Mutational Analysis of a Nanobody Designed Against a PilI Domain-Containing Protein

The target was the plasmid conjugative transfer protein PilI domain-containing protein from Enterobacteriaceae.

Target sequence, possibly a single domain: MSAEKFRVVIYTNTCEKKVSYIPATEDINIAIMPFQTADNGLIIVCQNSRIIRRKERIPGSSCEWKDVTLAPKSRDRVQL

Starting nanobody, numbered sequentially along the chain: QVQLQESGGGLVQAGGSLRLSCAASGITFSNNNLAWYRQTPGKQRERIAIINPYGGSLYVDSVKGRFTISRDDAKNTMYLQMNSLIPEDTAVYYCNLIILRGAGLIEFWGRGTQVTVSS

All structures and all gains or losses in binding were computed predictions, and none was checked by experiment.

(1) The first design changed the binder's Ile50 to Lys, Tyr54 to Phe and Leu100 to Asn. Ile50 had rested against target Ile30, Met33 and Pro34, Tyr54 against target Cys63, and Leu100 against target Phe35. The mutations were predicted to diminish binding greatly, leaving the starting nanobody as the incumbent. No reliable binding arrangement emerged. Placing charged or polar groups against a nonpolar helical surface was probably costly, since they would shed water without finding new partners.

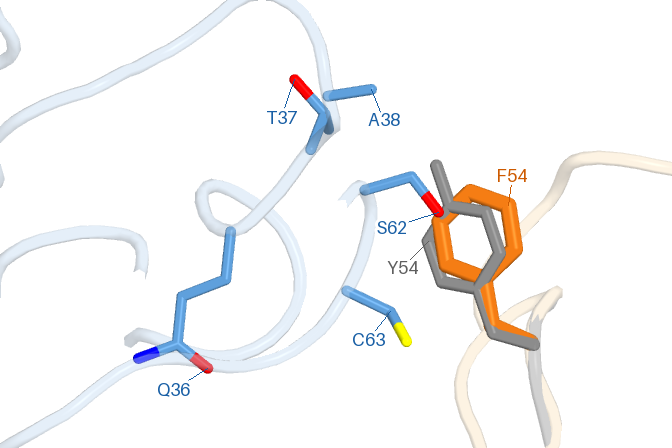
Tyr54 to Phe, overlaid on the earlier pose near target Gln36, Ser62 and Cys63, with the old side chain gray, the new one orange and target residues blue. Dashes in these pictures mark polar contacts in a single prediction; the discussion ignores those that don't recur across predictions.

(2) The next design changed Asn33 to His, Gly56 to Gln and Glu107 to Met. Asn33 had touched target Pro34, Gly56 had grazed target Met33, and Glu107 had made no lasting contact. The modelled interaction got stronger, and all three mutations passed into a new incumbent. His33 lay against target Met33 and Pro34 and hydrogen-bonded to the Met33 backbone, while Gln56 met target Cys63 and hydrogen-bonded to Glu64. Met107 stayed unengaged, and binder Ile50 lost touch with target Ile30. Added packing and hydrogen bonding plausibly explained the gain, although no mutation was tested alone.

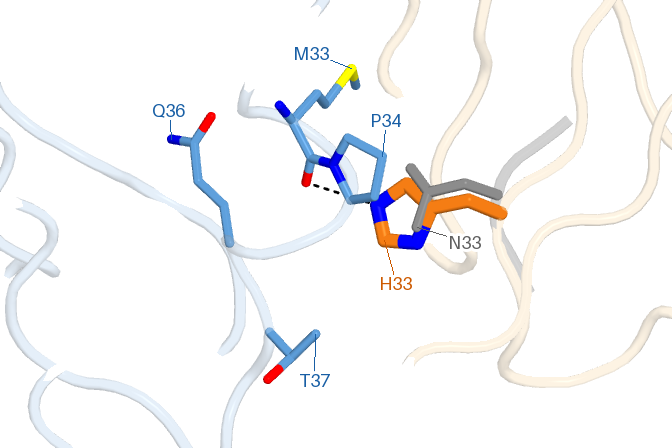
Asn33 to His, with target Met33, Pro34, Gln36 and Thr37.

(3) Gln56 to Tyr was combined with Ala103 to Thr and Leu105 to Ile. Gln56 had engaged target Cys63 and Glu64, the Ala103 backbone had hydrogen-bonded to target Ser20, and Leu105 had covered target Pro34 and Phe35. This design was expected to be a much weaker binder than the incumbent. It could not be placed reliably on the target, so the cause remained unclear.

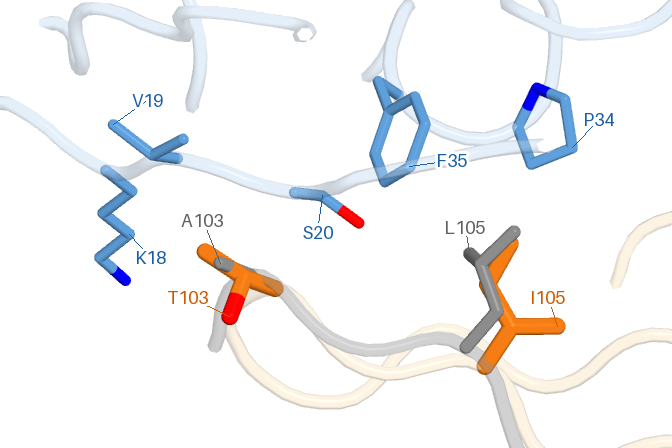
Ala103 to Thr and Leu105 to Ile, with target Lys18, Ser20, Pro34 and Phe35.

(4) Gly55 to Asn in CDR2 and Gly104 to Asn in CDR3 replaced residues that had no persistent contact with the target. The pair was predicted to boost binding, and this design became the incumbent. Neither asparagine formed a stable contact, so direct interactions did not explain the gain. Asparagine tolerates some backbone shapes typical of glycine while being less flexible, and it may have steadied one or both loops.

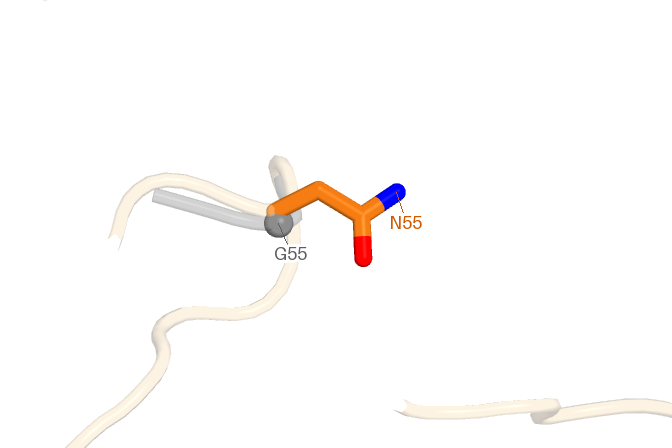
Gly55 to Asn, with no target residue near enough to be drawn.

(5) This design changed Gln56 to Leu, Leu100 to Tyr and Gly102 to Met. In the new incumbent, Gln56 touched target Cys63 and hydrogen-bonded to its backbone, Leu100 met target Phe35, and Gly102 brushed target Lys18. The modelled interaction got much weaker. Leu56 lay against target Met33 instead, Tyr100 touched target Phe35 and Thr37 and hydrogen-bonded to Asn40, and Met102 found no steady partner. Binder Ile50 regained target Ile30. Losing the link to target Cys63 may have outweighed these additions.

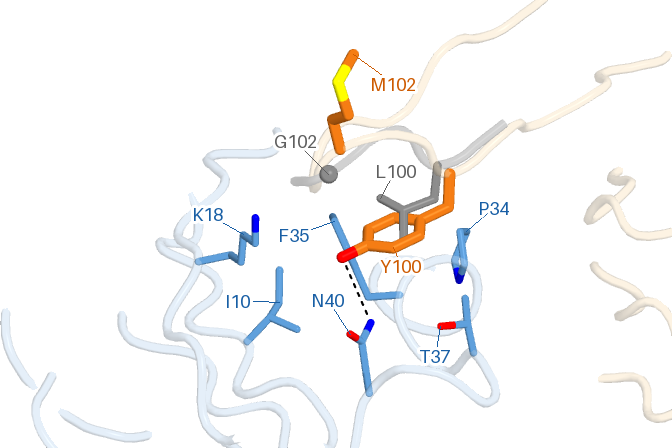
Leu100 to Tyr and Gly102 to Met, with target Lys18, Phe35, Thr37 and Asn40.

(6) Gln56 to Leu was next paired with Ser57 to Ile, replacing the hydrogen-bond partner of target Cys63 and a serine that skimmed target Met33. A far weaker binder than the incumbent was expected. Leu56 again settled on target Met33, Ile57 made no lasting contact, and binder Arg47 gained a hydrogen bond to the backbone of target Ile30. The shared mutation suggested that position 56 needed a polar side chain.

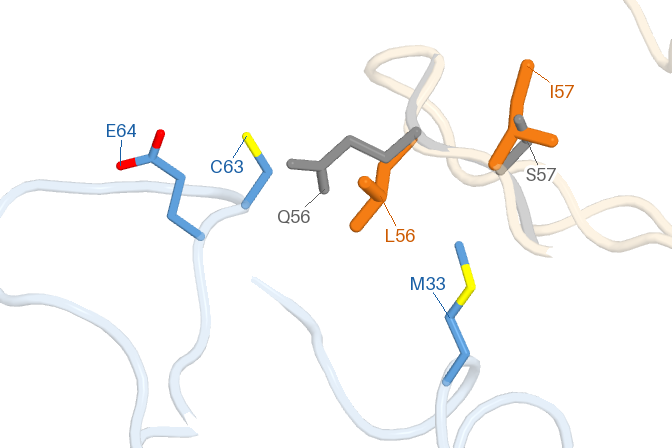
Gln56 to Leu and Ser57 to Ile, with target Met33, Cys63 and Glu64.

(7) Tyr54 to Arg and Leu105 to Ile altered both CDR2 and CDR3. Tyr54 had lain against target Ser62 and Cys63, and Leu105 against target Pro34 and Phe35. Together they were predicted to diminish binding sharply. Arg54 hydrogen-bonded to target Ser62 and still touched Cys63, while Ile105 kept leucine's partners. The contacts offered no clear explanation.

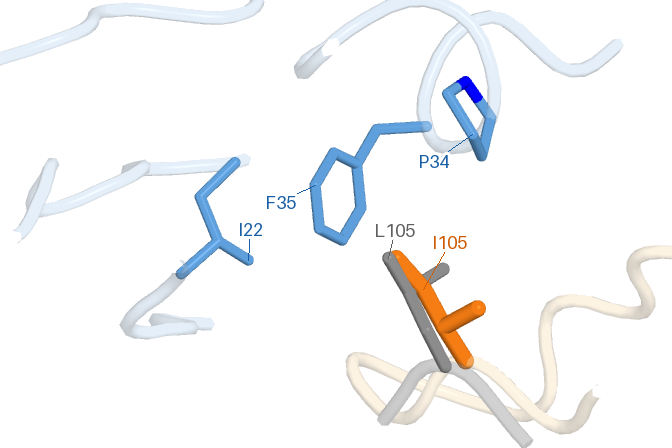
Leu105 to Ile, with target Ile22, Pro34 and Phe35.

(8) Leu58 to Phe accompanied Leu105 to Arg. Both leucines had faced the target's helical stretch, the former at Asn29, Ile30 and Met33 and the latter at Pro34 and Phe35. The modelled interaction became far weaker, and no dependable complex was obtained. Extra bulk at position 58 or a charge beside nonpolar residues could have been responsible.

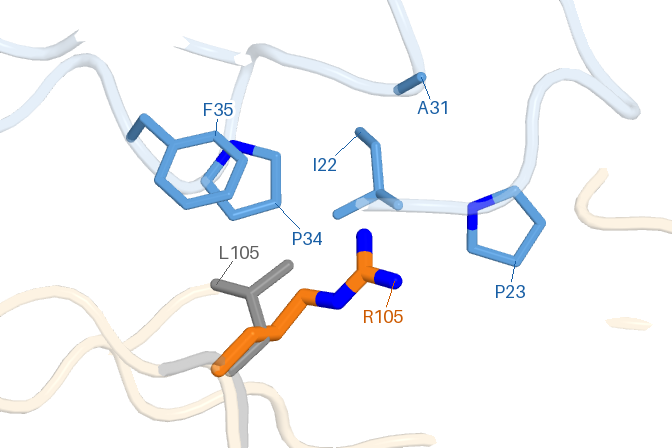
Leu105 to Arg, overlaid on the earlier pose near target Ile22, Ala31, Pro34 and Phe35.

(9) This design introduced Tyr54 to Leu, Gly102 to Val and Leu105 to Tyr. On the target, Tyr54 had met Ser62 and Cys63, Gly102 had grazed Lys18, and Leu105 had covered Pro34 and Phe35. The result was expected to be a much weaker binder. Its placement was uncertain, and crowding by the larger CDR3 side chains was only one possible cause.

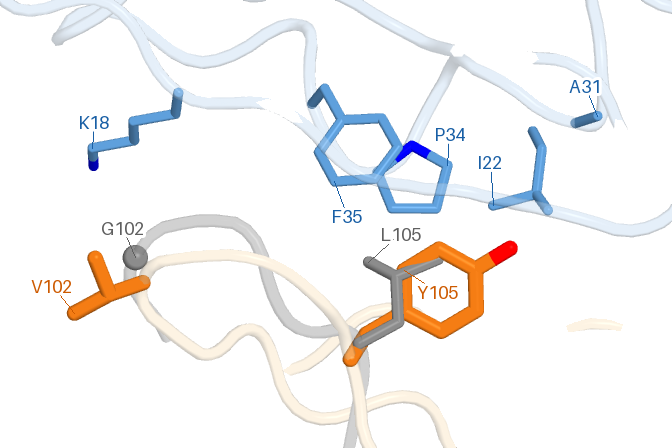
Leu105 to Tyr and Gly102 to Val, with target Lys18, Ile22, Pro34 and Phe35.

(10) Ser57 to Leu, Gly102 to Asp and Leu105 to Met came together. Ser57 and Gly102 had lightly touched target Met33 and Lys18, respectively, and Leu105 had rested on target Pro34 and Phe35. The combination was predicted to diminish binding greatly. Yet Asp102 formed a salt bridge with target Lys18, Leu57 and Met105 kept the earlier contacts, and binder Arg47 hydrogen-bonded to the backbone of target Ile30. These contacts left the loss unexplained, although surface salt bridges often contribute little.

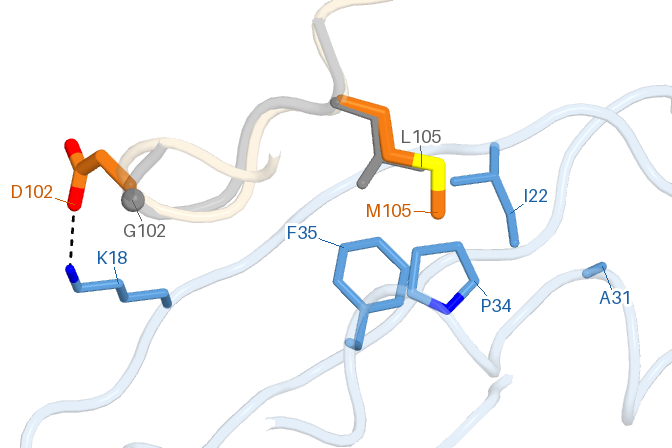
Leu105 to Met and Gly102 to Asp, with target Lys18, Ile22, Pro34 and Phe35.

(11) Gln56 to Leu and Leu105 to Ile replaced the residues that had engaged target Cys63 and target Pro34 and Phe35, respectively. Relative to the incumbent, the modelled interaction got much weaker. Leu56 once more lay on target Met33, and Ile105 retained only target Phe35. Both the missing hydrogen bond and isoleucine's branching close to the backbone may have impaired the fit.

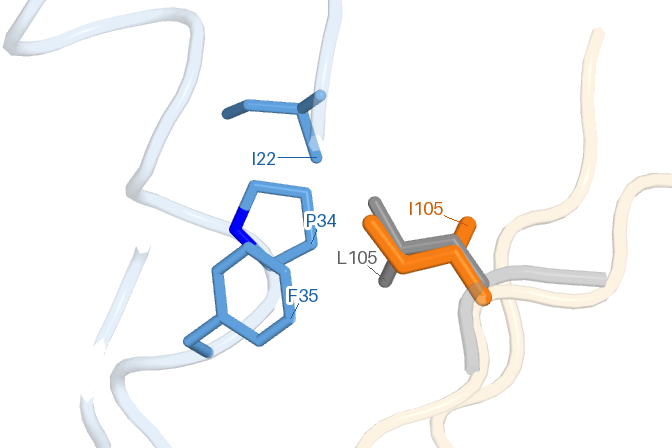
Leu105 to Ile, beside target Ile22, Pro34 and Phe35.

(12) Within CDR3, Ile98 to Leu was joined by Ala103 to Leu. Ile98 had touched target Pro34, and the Ala103 backbone had bonded to target Ser20. This design was expected to be a far weaker binder. Leu98 preserved its contact, whereas Leu103 lay against target Lys18 and Val19 without the hydrogen bond. The larger side chain may have pushed the loop backbone out of position.

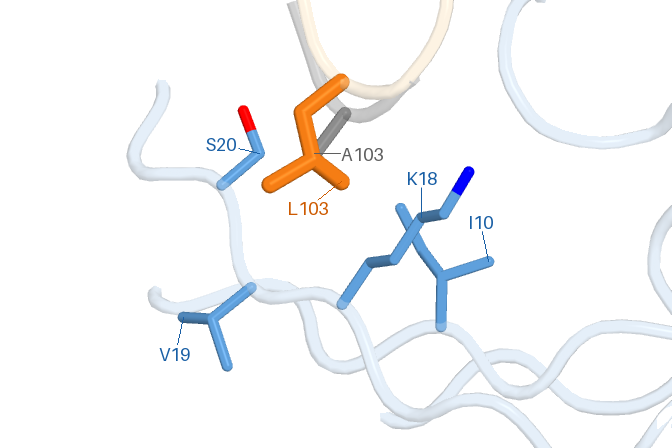
Ala103 to Leu, with target Ile10, Lys18, Val19 and Ser20.

(13) Leu58 to Val was tried with Leu105 to Tyr. Leu58 had contacted target Asn29, Ile30 and Met33, and Leu105 target Pro34 and Phe35. The pair was predicted to diminish binding severely. Both replacements kept those partners, while binder Ile50 gained target Ile30 and binder Tyr54 lost target Ser62. Such modest changes did not readily explain the outcome, suggesting that exact side-chain shape mattered.

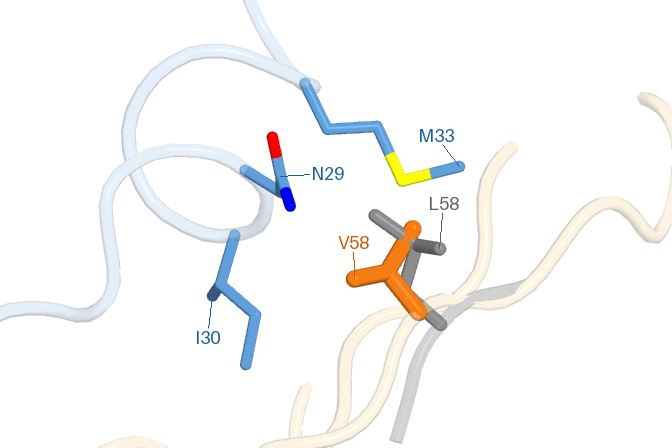
Leu58 to Val, with target Asn29, Ile30 and Met33.

(14) This design changed Gly102 to Leu, Ala103 to Ser and Leu105 to Ser. The original residues had, in turn, brushed target Lys18, bonded to target Ser20, and covered target Pro34 and Phe35. The modelled interaction became much weaker, with no trustworthy binding geometry. Serine at position 105 would probably cover the nonpolar patch poorly, though its effect was not isolated.

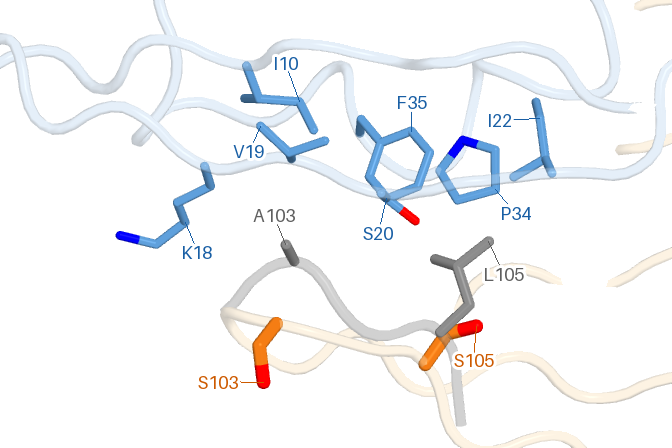
Ala103 to Ser and Leu105 to Ser, with target Lys18, Ser20, Pro34 and Phe35.

(15) Ile51 to Phe and Leu100 to Tyr replaced a residue that scarcely reached target Met33 and one that rested on target Phe35. A much weaker binder was expected, and its position on the target was unresolved. Either aromatic ring may have been too bulky for its surroundings.

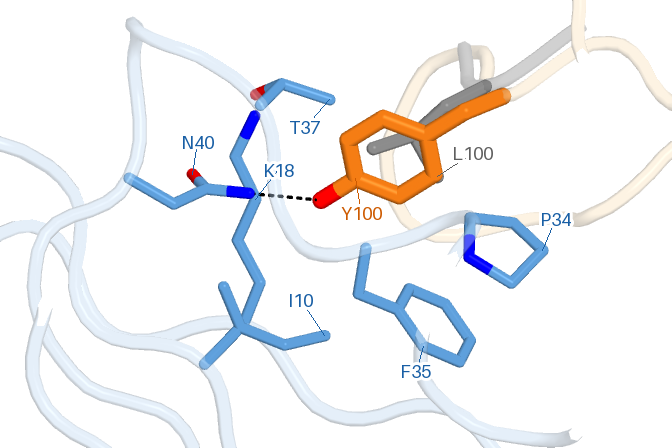
Leu100 to Tyr, with target Pro34, Phe35, Thr37 and Asn40.

(16) Leu58 to Trp was combined with Ala103 to Phe. Leu58 had lain along target Asn29, Ile30 and Met33, and Ala103 had made the backbone bond to target Ser20. These mutations were predicted to diminish binding greatly. No reliable complex was found, so crowding at either site remained a conjecture.

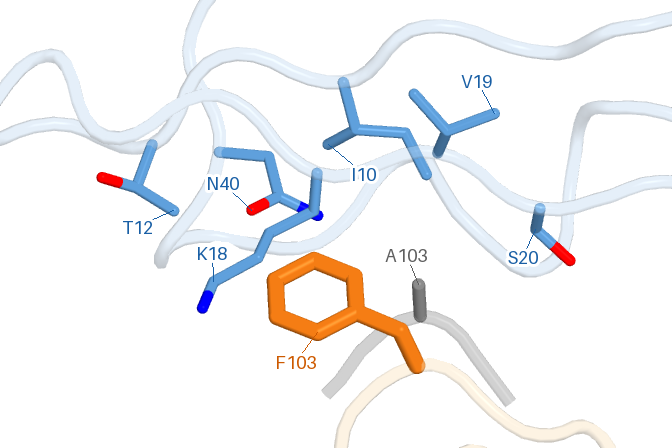
Ala103 to Phe, with target Ile10, Lys18, Val19 and Ser20.

(17) His33 to Phe was paired with Tyr59 to Leu. His33 had touched target Met33 and Pro34 and bonded to the Met33 backbone, while Tyr59 had grazed target Ile30. The modelled interaction got weaker, and the incumbent was retained. Phe33 contacted target Met33, Pro34 and Thr37 but lacked the hydrogen bond, and Leu59 remained marginal. Binder Arg47 gained a bond to the backbone of target Ile30, which binder Ile50 also touched. The loss was consistent with a benefit from histidine's polar ring, though position 59 could have contributed.

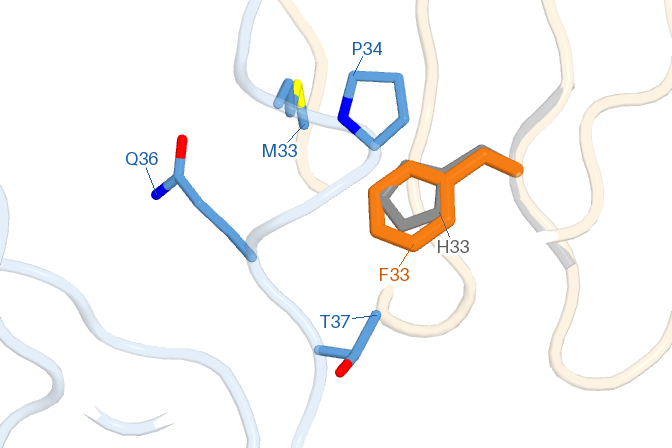
His33 to Phe, with target Met33, Pro34, Gln36 and Thr37.

The best design overall was design 4, which carried Asn33 to His, Gly55 to Asn, Gly56 to Gln, Gly104 to Asn and Glu107 to Met. Its interface was modelled with confidence, and it was expected to be a much stronger binder than the starting nanobody.

Final sequence: QVQLQESGGGLVQAGGSLRLSCAASGITFSNNHLAWYRQTPGKQRERIAIINPYNQSLYVDSVKGRFTISRDDAKNTMYLQMNSLIPEDTAVYYCNLIILRGANLIMFWGRGTQVTVSS

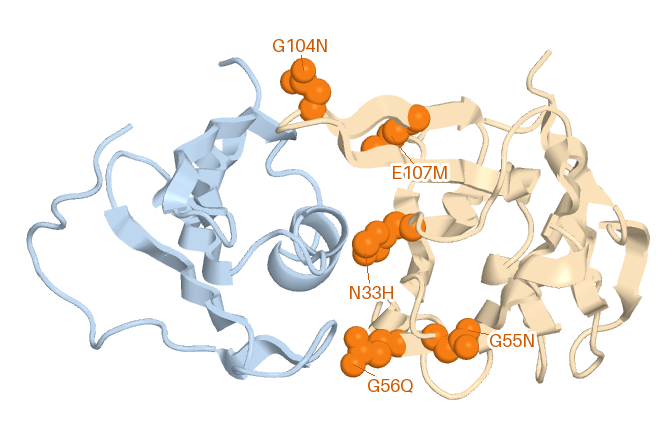
The final complex, with the target pale blue, the binder pale orange and side chains that differ from the start as orange spheres.

The predictions favored a largely nonpolar binder surface over the target's helical Ile30, Met33, Pro34 and Phe35, supplied by binder Ile50, Leu58, Ile98, Leu100 and Leu105 with support from Arg47 and Asn52. Around it they favored hydrogen bonds: from a polar ring at His33 to the target Met33 backbone, from an amide at Gln56 to the target Cys63 backbone, and from the backbone of a small Ala103 to target Ser20. Aromatic Tyr54 covered target Ser62 and Cys63, and asparagines at binder positions 55 and 104 were jointly preferred to glycines. The predictions disfavored designs that reshaped or added polarity to the aliphatic core, enlarged Ala103, or made position 33 or 56 nonpolar, even when new contacts appeared. Because every mutation came with others, these preferences at individual positions remained inferences.